Client: The target is a bacterial Cys-tRNA(Pro)/Cys-tRNA(Cys) deacylase: MKKKKVIKTNAVRMVEQAKIPYVIHEYDVDTAHLDALHAADGMGIPVEEVYKTIVLTGDRTGHLVACIAAHKELDLKQVAKISGNKRVELLSLDQLEPLTGYVRGGCSPIGMKKKFPTFIEESAMHHKTIRISAGKRGLQMELAPKDLQKMTEATLFNNASHEEIDE

The starting design is an 89-residue minibinder: MERLRREAERLAKEAHDILMEILPQPDPREVYVKLSYLIRVAYKARTDPRARREFRRLYRQFARNHGEEGRRAMELARAIAEVFAKMRQ

The two are predicted to dock like this:
Amino acid sequence: MKKKKVIKTNAVRMVEQAKIPYVIHEYDVDTAHLDALHAADGMGIPVEEVYKTIVLTGDRTGHLVACIAAHKELDLKQVAKISGNKRVELLSLDQLEPLTGYVRGGCSPIGMKKKFPTFIEESAMHHKTIRISAGKRGLQMELAPKDLQKMTEATLFNNASHEEIDE
Amino acid sequence: MERLRREAERLAKEAHDILMEILPQPDPREVYVKLSYLIRVAYKARTDPRARREFRRLYRQFARNHGEEGRRAMELARAIAEVFAKMRQ
């Protein structure tokens, strides 16, 4: 295995140490917009299997992490409720790397510098595997959502989104 | 046909860049997923009243949350959908 082909971010290292099955996907950050066109045209993986990681600050409990379907917007009121806060705010981008150890565009819910309460949108459990950031720009990790929940000790939540599209 | 494809790619680049600016803690791959979803809803909205209602809901949400840039991103998604429609004739 060559070092350049298998990038050992903190997230990858931890998943390997836990012996969790995973797949790494690389993509070109400069041409990600082309992937959007292909996916919109029905090519590539289902967009519903990609989950984004959002770091927040709660007024009572401090920092926390939410993972939701990438095509959805986060319901801040729902996160505040499930996390025991009155209010939650998005962590500013300039605080992301100092707090998590990950750069902007590479923030994984796995392997942050500290362990934070983590909440996963329950829709993730409807998929065999999901894709999350692997801890570096241009790097995605595909794994079972149950394994993600185990690694993060996450609480499942309903993102109370009314985003419905009639198929 | 190649002209339409290049137009879609140019519009997608602009939309992706806007989304990287306005969405919280963005990742290029996760942002492409959002853009793909917006384009699909915009495309269906051309002919499906349910998708049209969803597009209008998303438009209002983006405008409320992100202002002018949110509106621009939604307009770009619709423009891309129109290019797709031309390409599929």

How does it sit?

Consultant: Every structure and binding effect here is a computational prediction, not a measurement. The binder's first helix lies against target His33, Leu34 and Leu37, and the following loop reaches target Leu90 and Leu93. Helix 2 runs from target Tyr27 past Ala36, Ala40 and His71, while helices 3 and 4 add outlying contacts.

Client: What does V33E do? Binder Val33, in helix 2, nestles among target Val47, Val50, Ala70 and His71.

Consultant: It is computed to be strongly unfavorable, so the start remains the incumbent. Glutamate keeps only Val50 and Ala70, and the binder's loop loses contacts too. Burying a charge in this mostly nonpolar pocket is probably costly.

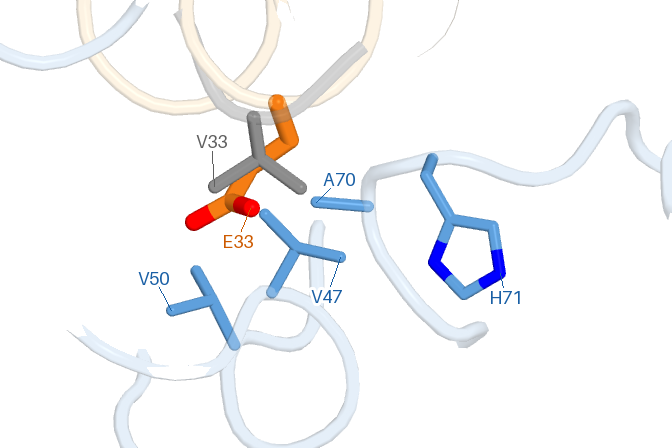
V33E, with the old side chain gray, the new one orange, and target Val47, Val50, Ala70 and His71 blue. The close-ups each come from a single predicted structure, whose polar contacts are dashed; a bond that most other predictions lack is treated as absent in the text.

Client: And R29I? Early in helix 2, Arg29 touches target Tyr27 and Gln140, pairs with Asp35 and sits near Arg131.

Consultant: That swap is computed to be favorable and is carried forward. Isoleucine still touches Tyr27 and Gln140, though the salt bridge and a hydrogen bond to Tyr27 go. Relieving repulsion from Arg131 may outweigh those losses.

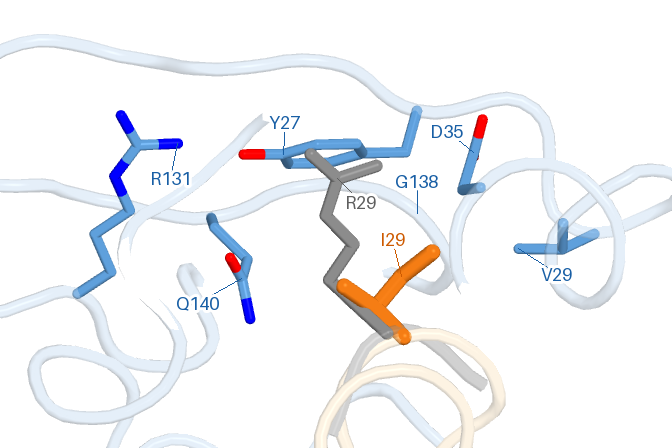
R29I with target Tyr27, Asp35, Arg131 and Gln140.

Client: What about R53N, at a helix 3 position with no lasting target contact?

Consultant: The computed effect is neutral, and the incumbent stays. Asparagine finds no partner either, which likely explains it.

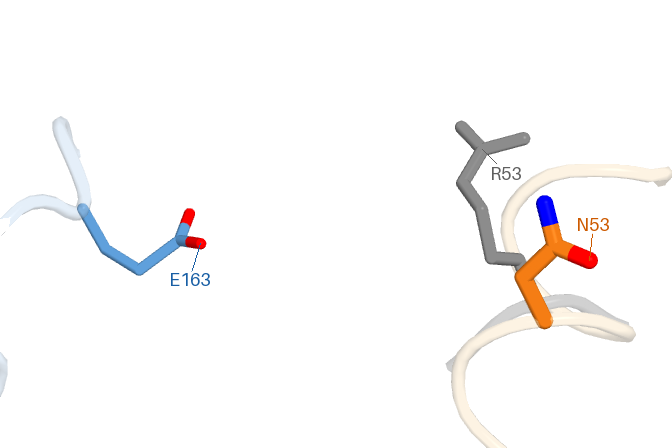
R53N with target Glu163.

Client: Binder Pro28 opens helix 2, against target Val29 and Arg137. How does P28D fare?

Consultant: It is computed to be unfavorable and is dropped. Aspartate keeps Val29 and even forms a salt bridge with Arg137. Proline's rigid backbone may matter more than that charge pair.

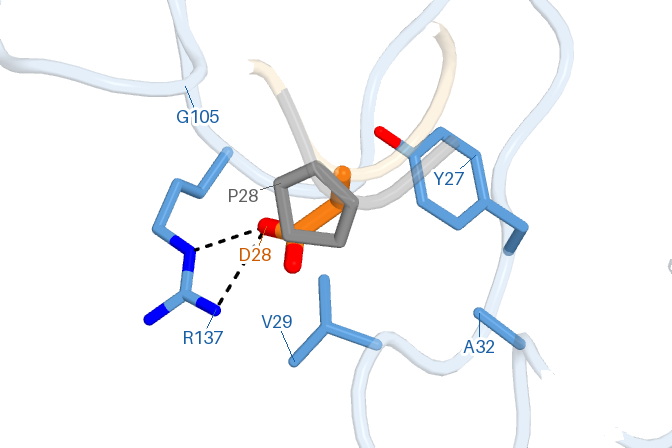
P28D with target Val29 and Arg137.

Client: E30L/K34N changes helix 2 twice. Glu30 touches target Lys52 and Ala70; Lys34 leans on target His71, hydrogen-bonds to its backbone and pairs with Glu73.

Consultant: Together they are computed to be unfavorable, so neither is kept. Leu30 retains only Lys52, and Asn34 trades the lysine's contacts for a hydrogen bond to Ala70's backbone. This variant cannot assign the cost to either swap.

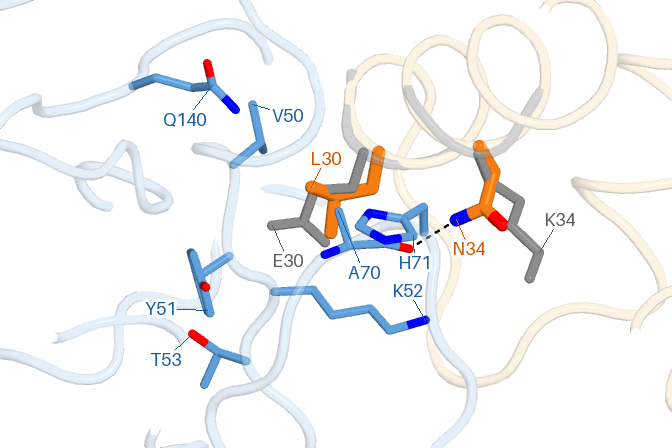
E30L/K34N with target Lys52, Ala70 and His71.

Client: And D27G/S36A? The binder's loop residue Asp27 meets target Gly105. Its Ser36, in helix 2, rests on target Ala36, Ala39 and Ala40, hydrogen-bonding to Ala40's backbone.

Consultant: This variant is computed to be favorable and becomes the incumbent. Gly27 only grazes Gly105, while the new alanine keeps the alanine patch without the hydrogen bond. A methyl group may suit that nonpolar surface, or glycine may ease the turn; their contributions cannot be separated.

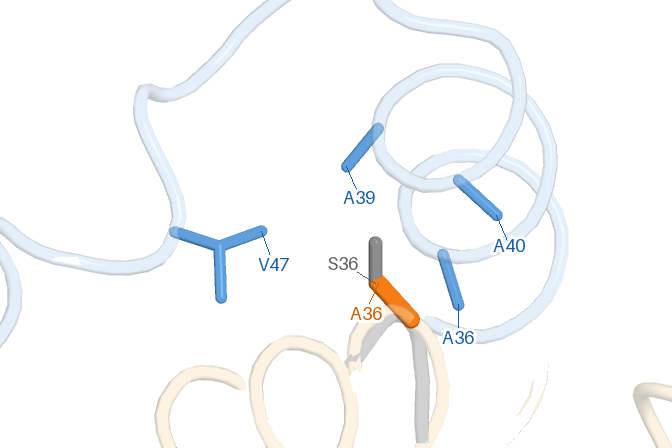
S36A with target Ala36, Ala39 and Ala40.

Client: Lys44, farther along helix 2, has no steady partner on the target. What does K44Y bring?

Consultant: No appreciable computed change, so lysine stays. Despite its size, tyrosine also fails to settle against the target.

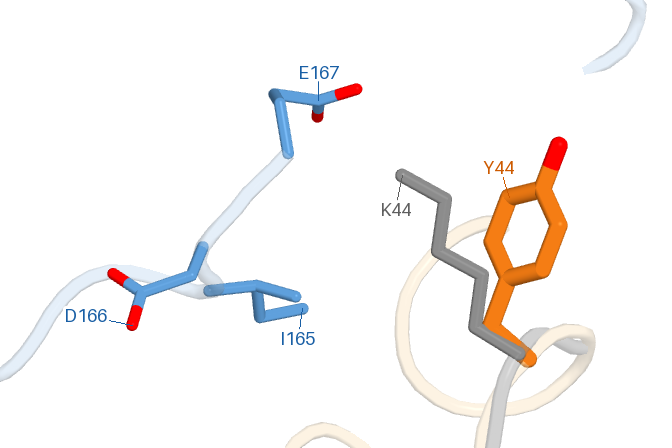
K44Y with target Ile165, Asp166 and Glu167.

Client: And reversing that same lysine's charge, with K44E?

Consultant: This is computed to be neutral and is not adopted. Glutamate makes no lasting contact, and a new one between binder Arg57 and target Glu163 brings no evident benefit.

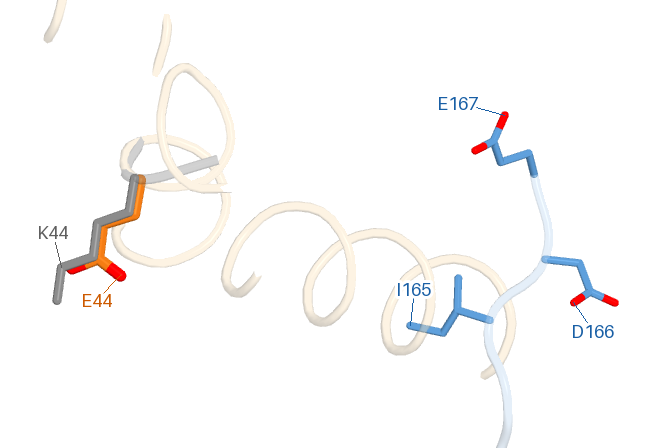
K44E with target Ile165, Asp166 and Glu167.

Client: K34L replaces the binder lysine that bonds to target His71 and Glu73. What happens?

Consultant: It is computed to be level with the incumbent, which stays. Leucine lies against His71 without the hydrogen bond or salt bridge, so those look dispensable. Their loss alone probably doesn't explain E30L/K34N.

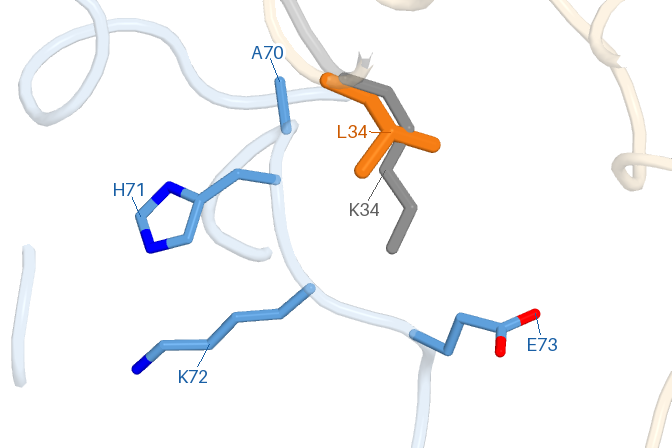
K34L with target His71 and Glu73.

Client: How about Y37F/A51L? Tyr37 in helix 2 touches target His71, while Ala51 in helix 3 has no stable contact.

Consultant: The pair is computed to be neutral and is set aside. Phe37 keeps His71, suggesting the hydroxyl is unnecessary, and Leu51 reaches target Ile165 without apparent gain.

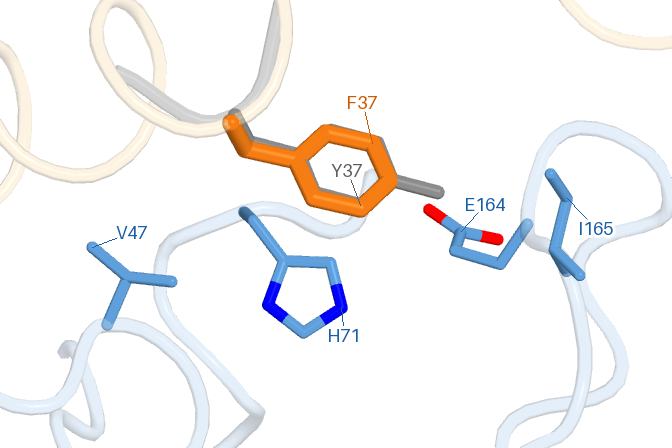
Y37F with target Val47 and His71.

Client: What if P28L puts leucine where the binder's proline meets target Val29 and Arg137?

Consultant: That is computed to be unfavorable, so proline remains. Leucine touches target Val29 and Ala32 but loses Arg137, and binder Ala12 parts from target His33. With both charged and nonpolar replacements faring worse, proline's shape at the helix start seems to matter.

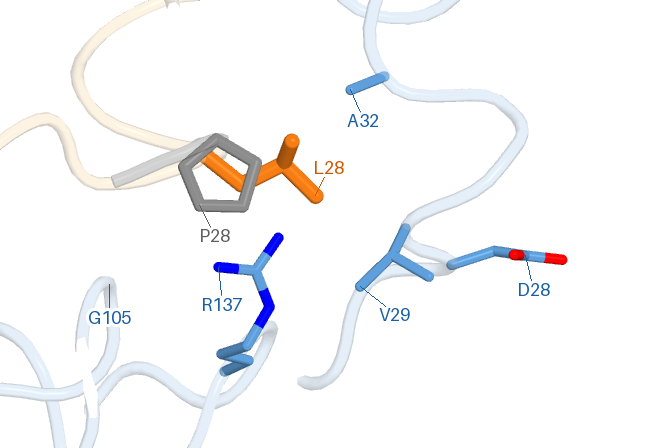
P28L with target Val29, Ala32 and Arg137.

Client: And K44N, at the binder's unpartnered Lys44?

Consultant: Its computed effect is negligible, leaving the incumbent in place. Asparagine has no steady contact either; this position appears indifferent to size and charge.

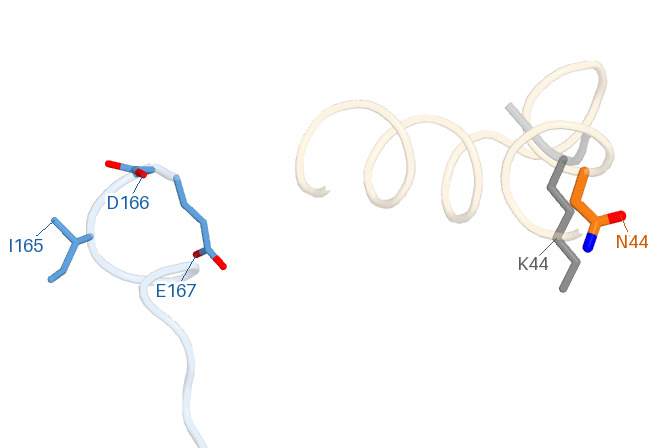
K44N with target Ile165, Asp166 and Glu167.

Client: K13Y/A51F alters Lys13, which lies against target His33 from helix 1, along with the binder's unengaged Ala51.

Consultant: The variant is computed to be neutral, and neither swap is retained. Tyr13 takes over the His33 contact and Phe51 finds none, so the interface changes little.

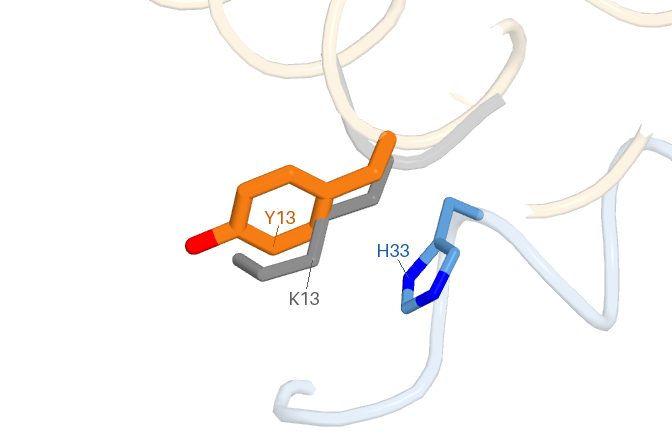
K13Y with target His33.

Client: What does K13H do to that lysine's contact with His33?

Consultant: The computed outcome is unchanged, so lysine stays. Histidine also meets His33, and binder Pro26 regains target Leu93. Quite different side chains can apparently supply this contact.

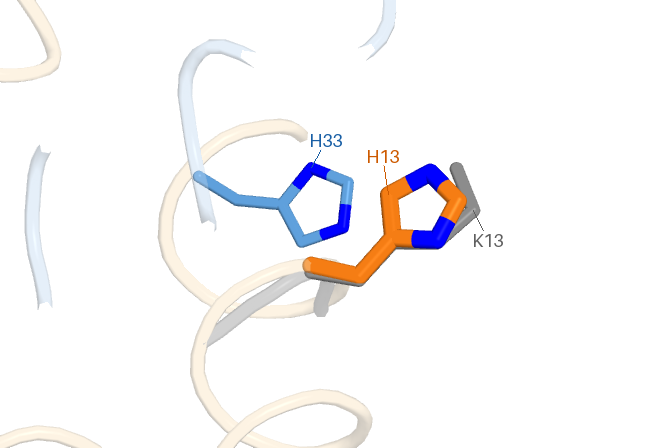
K13H with target His33.

Client: Binder Tyr32, in helix 2, touches target Tyr27, Ala32, Asp35, Ala36 and Ile45. How does Y32S compare?

Consultant: It is computed to be strongly favorable, giving a new incumbent. Serine hydrogen-bonds to the backbone of target Ala32 and still touches target Ala36, shedding the ring's other contacts. The tyrosine may have crowded the target helix, whereas a small polar group can sit close and bond.

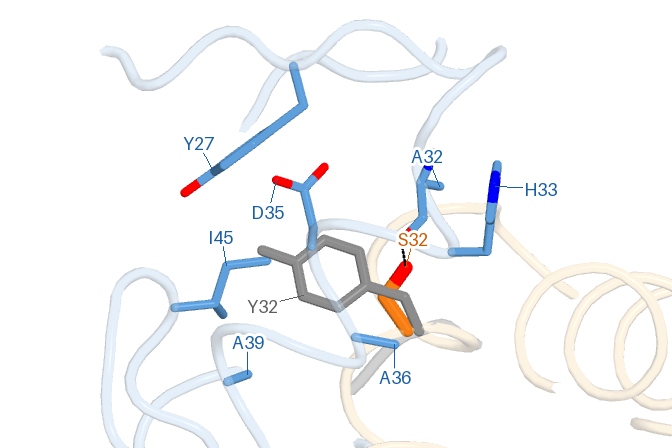
Y32S with target Tyr27, Ala32, Asp35, Ala36 and Ile45.

Client: And Y37I, replacing the binder tyrosine beside target His71?

Consultant: Isoleucine is computed to make no real difference, so tyrosine stays. It touches target Val47 as well as His71, while binder Arg40 shifts from Val47 to a hydrogen bond with target Ala40's backbone. An aromatic ring seems optional here.

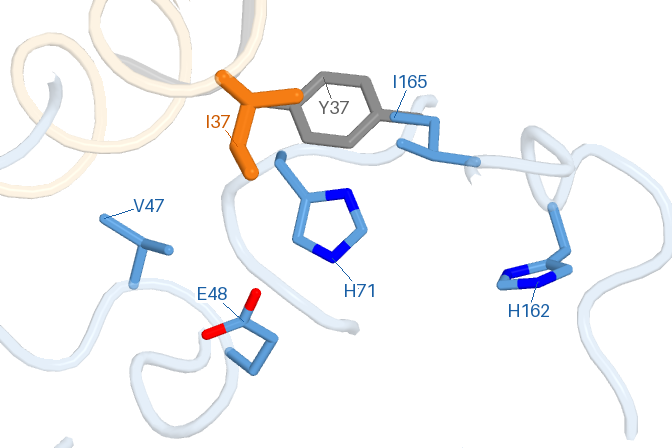
Y37I with target Val47 and His71.

Client: Which design ranks highest overall?

Consultant: The one carrying D27G/R29I/Y32S/S36A. It is computed to be far more favorable than the start, with a confidently predicted interface: MERLRREAERLAKEAHDILMEILPQPGPIEVSVKLAYLIRVAYKARTDPRARREFRRLYRQFARNHGEEGRRAMELARAIAEVFAKMRQ

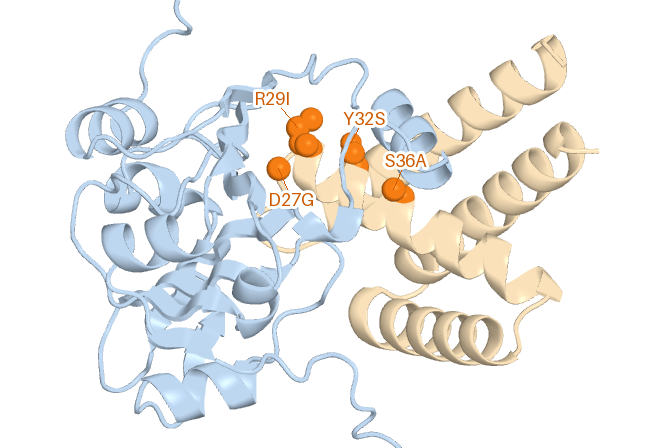
The final complex, with the target pale blue, the binder pale orange and the side chains changed by D27G/R29I/Y32S/S36A as orange spheres.

Client: So what does this target want from a binder?

Consultant: The predictions favor a closely fitting helix 2. That means proline at binder position 28, nonpolar isoleucine at 29 against target Tyr27, a small hydrogen-bonding serine at 32, and valine at 33 in the pocket by target Val47 and Val50. Binder Gly27 and Ala36 are favored as a pair. Helix 1 against target His33 and Leu37, binder Gln25 bonding to the target backbone, and binder Phe84 and Arg88 by target Asp41 round out the modelled interface, though these are mostly untested.

Binder positions 13, 37, 44, 51 and 53 tolerate the swaps tried, and 34 accepts leucine. The predictions argue against glutamate at 33, a bulky tyrosine at 32, arginine at 29 near target Arg131, replacing Pro28, and the combination E30L/K34N. On this surface, fit appears to count for more than extra contacts or salt bridges.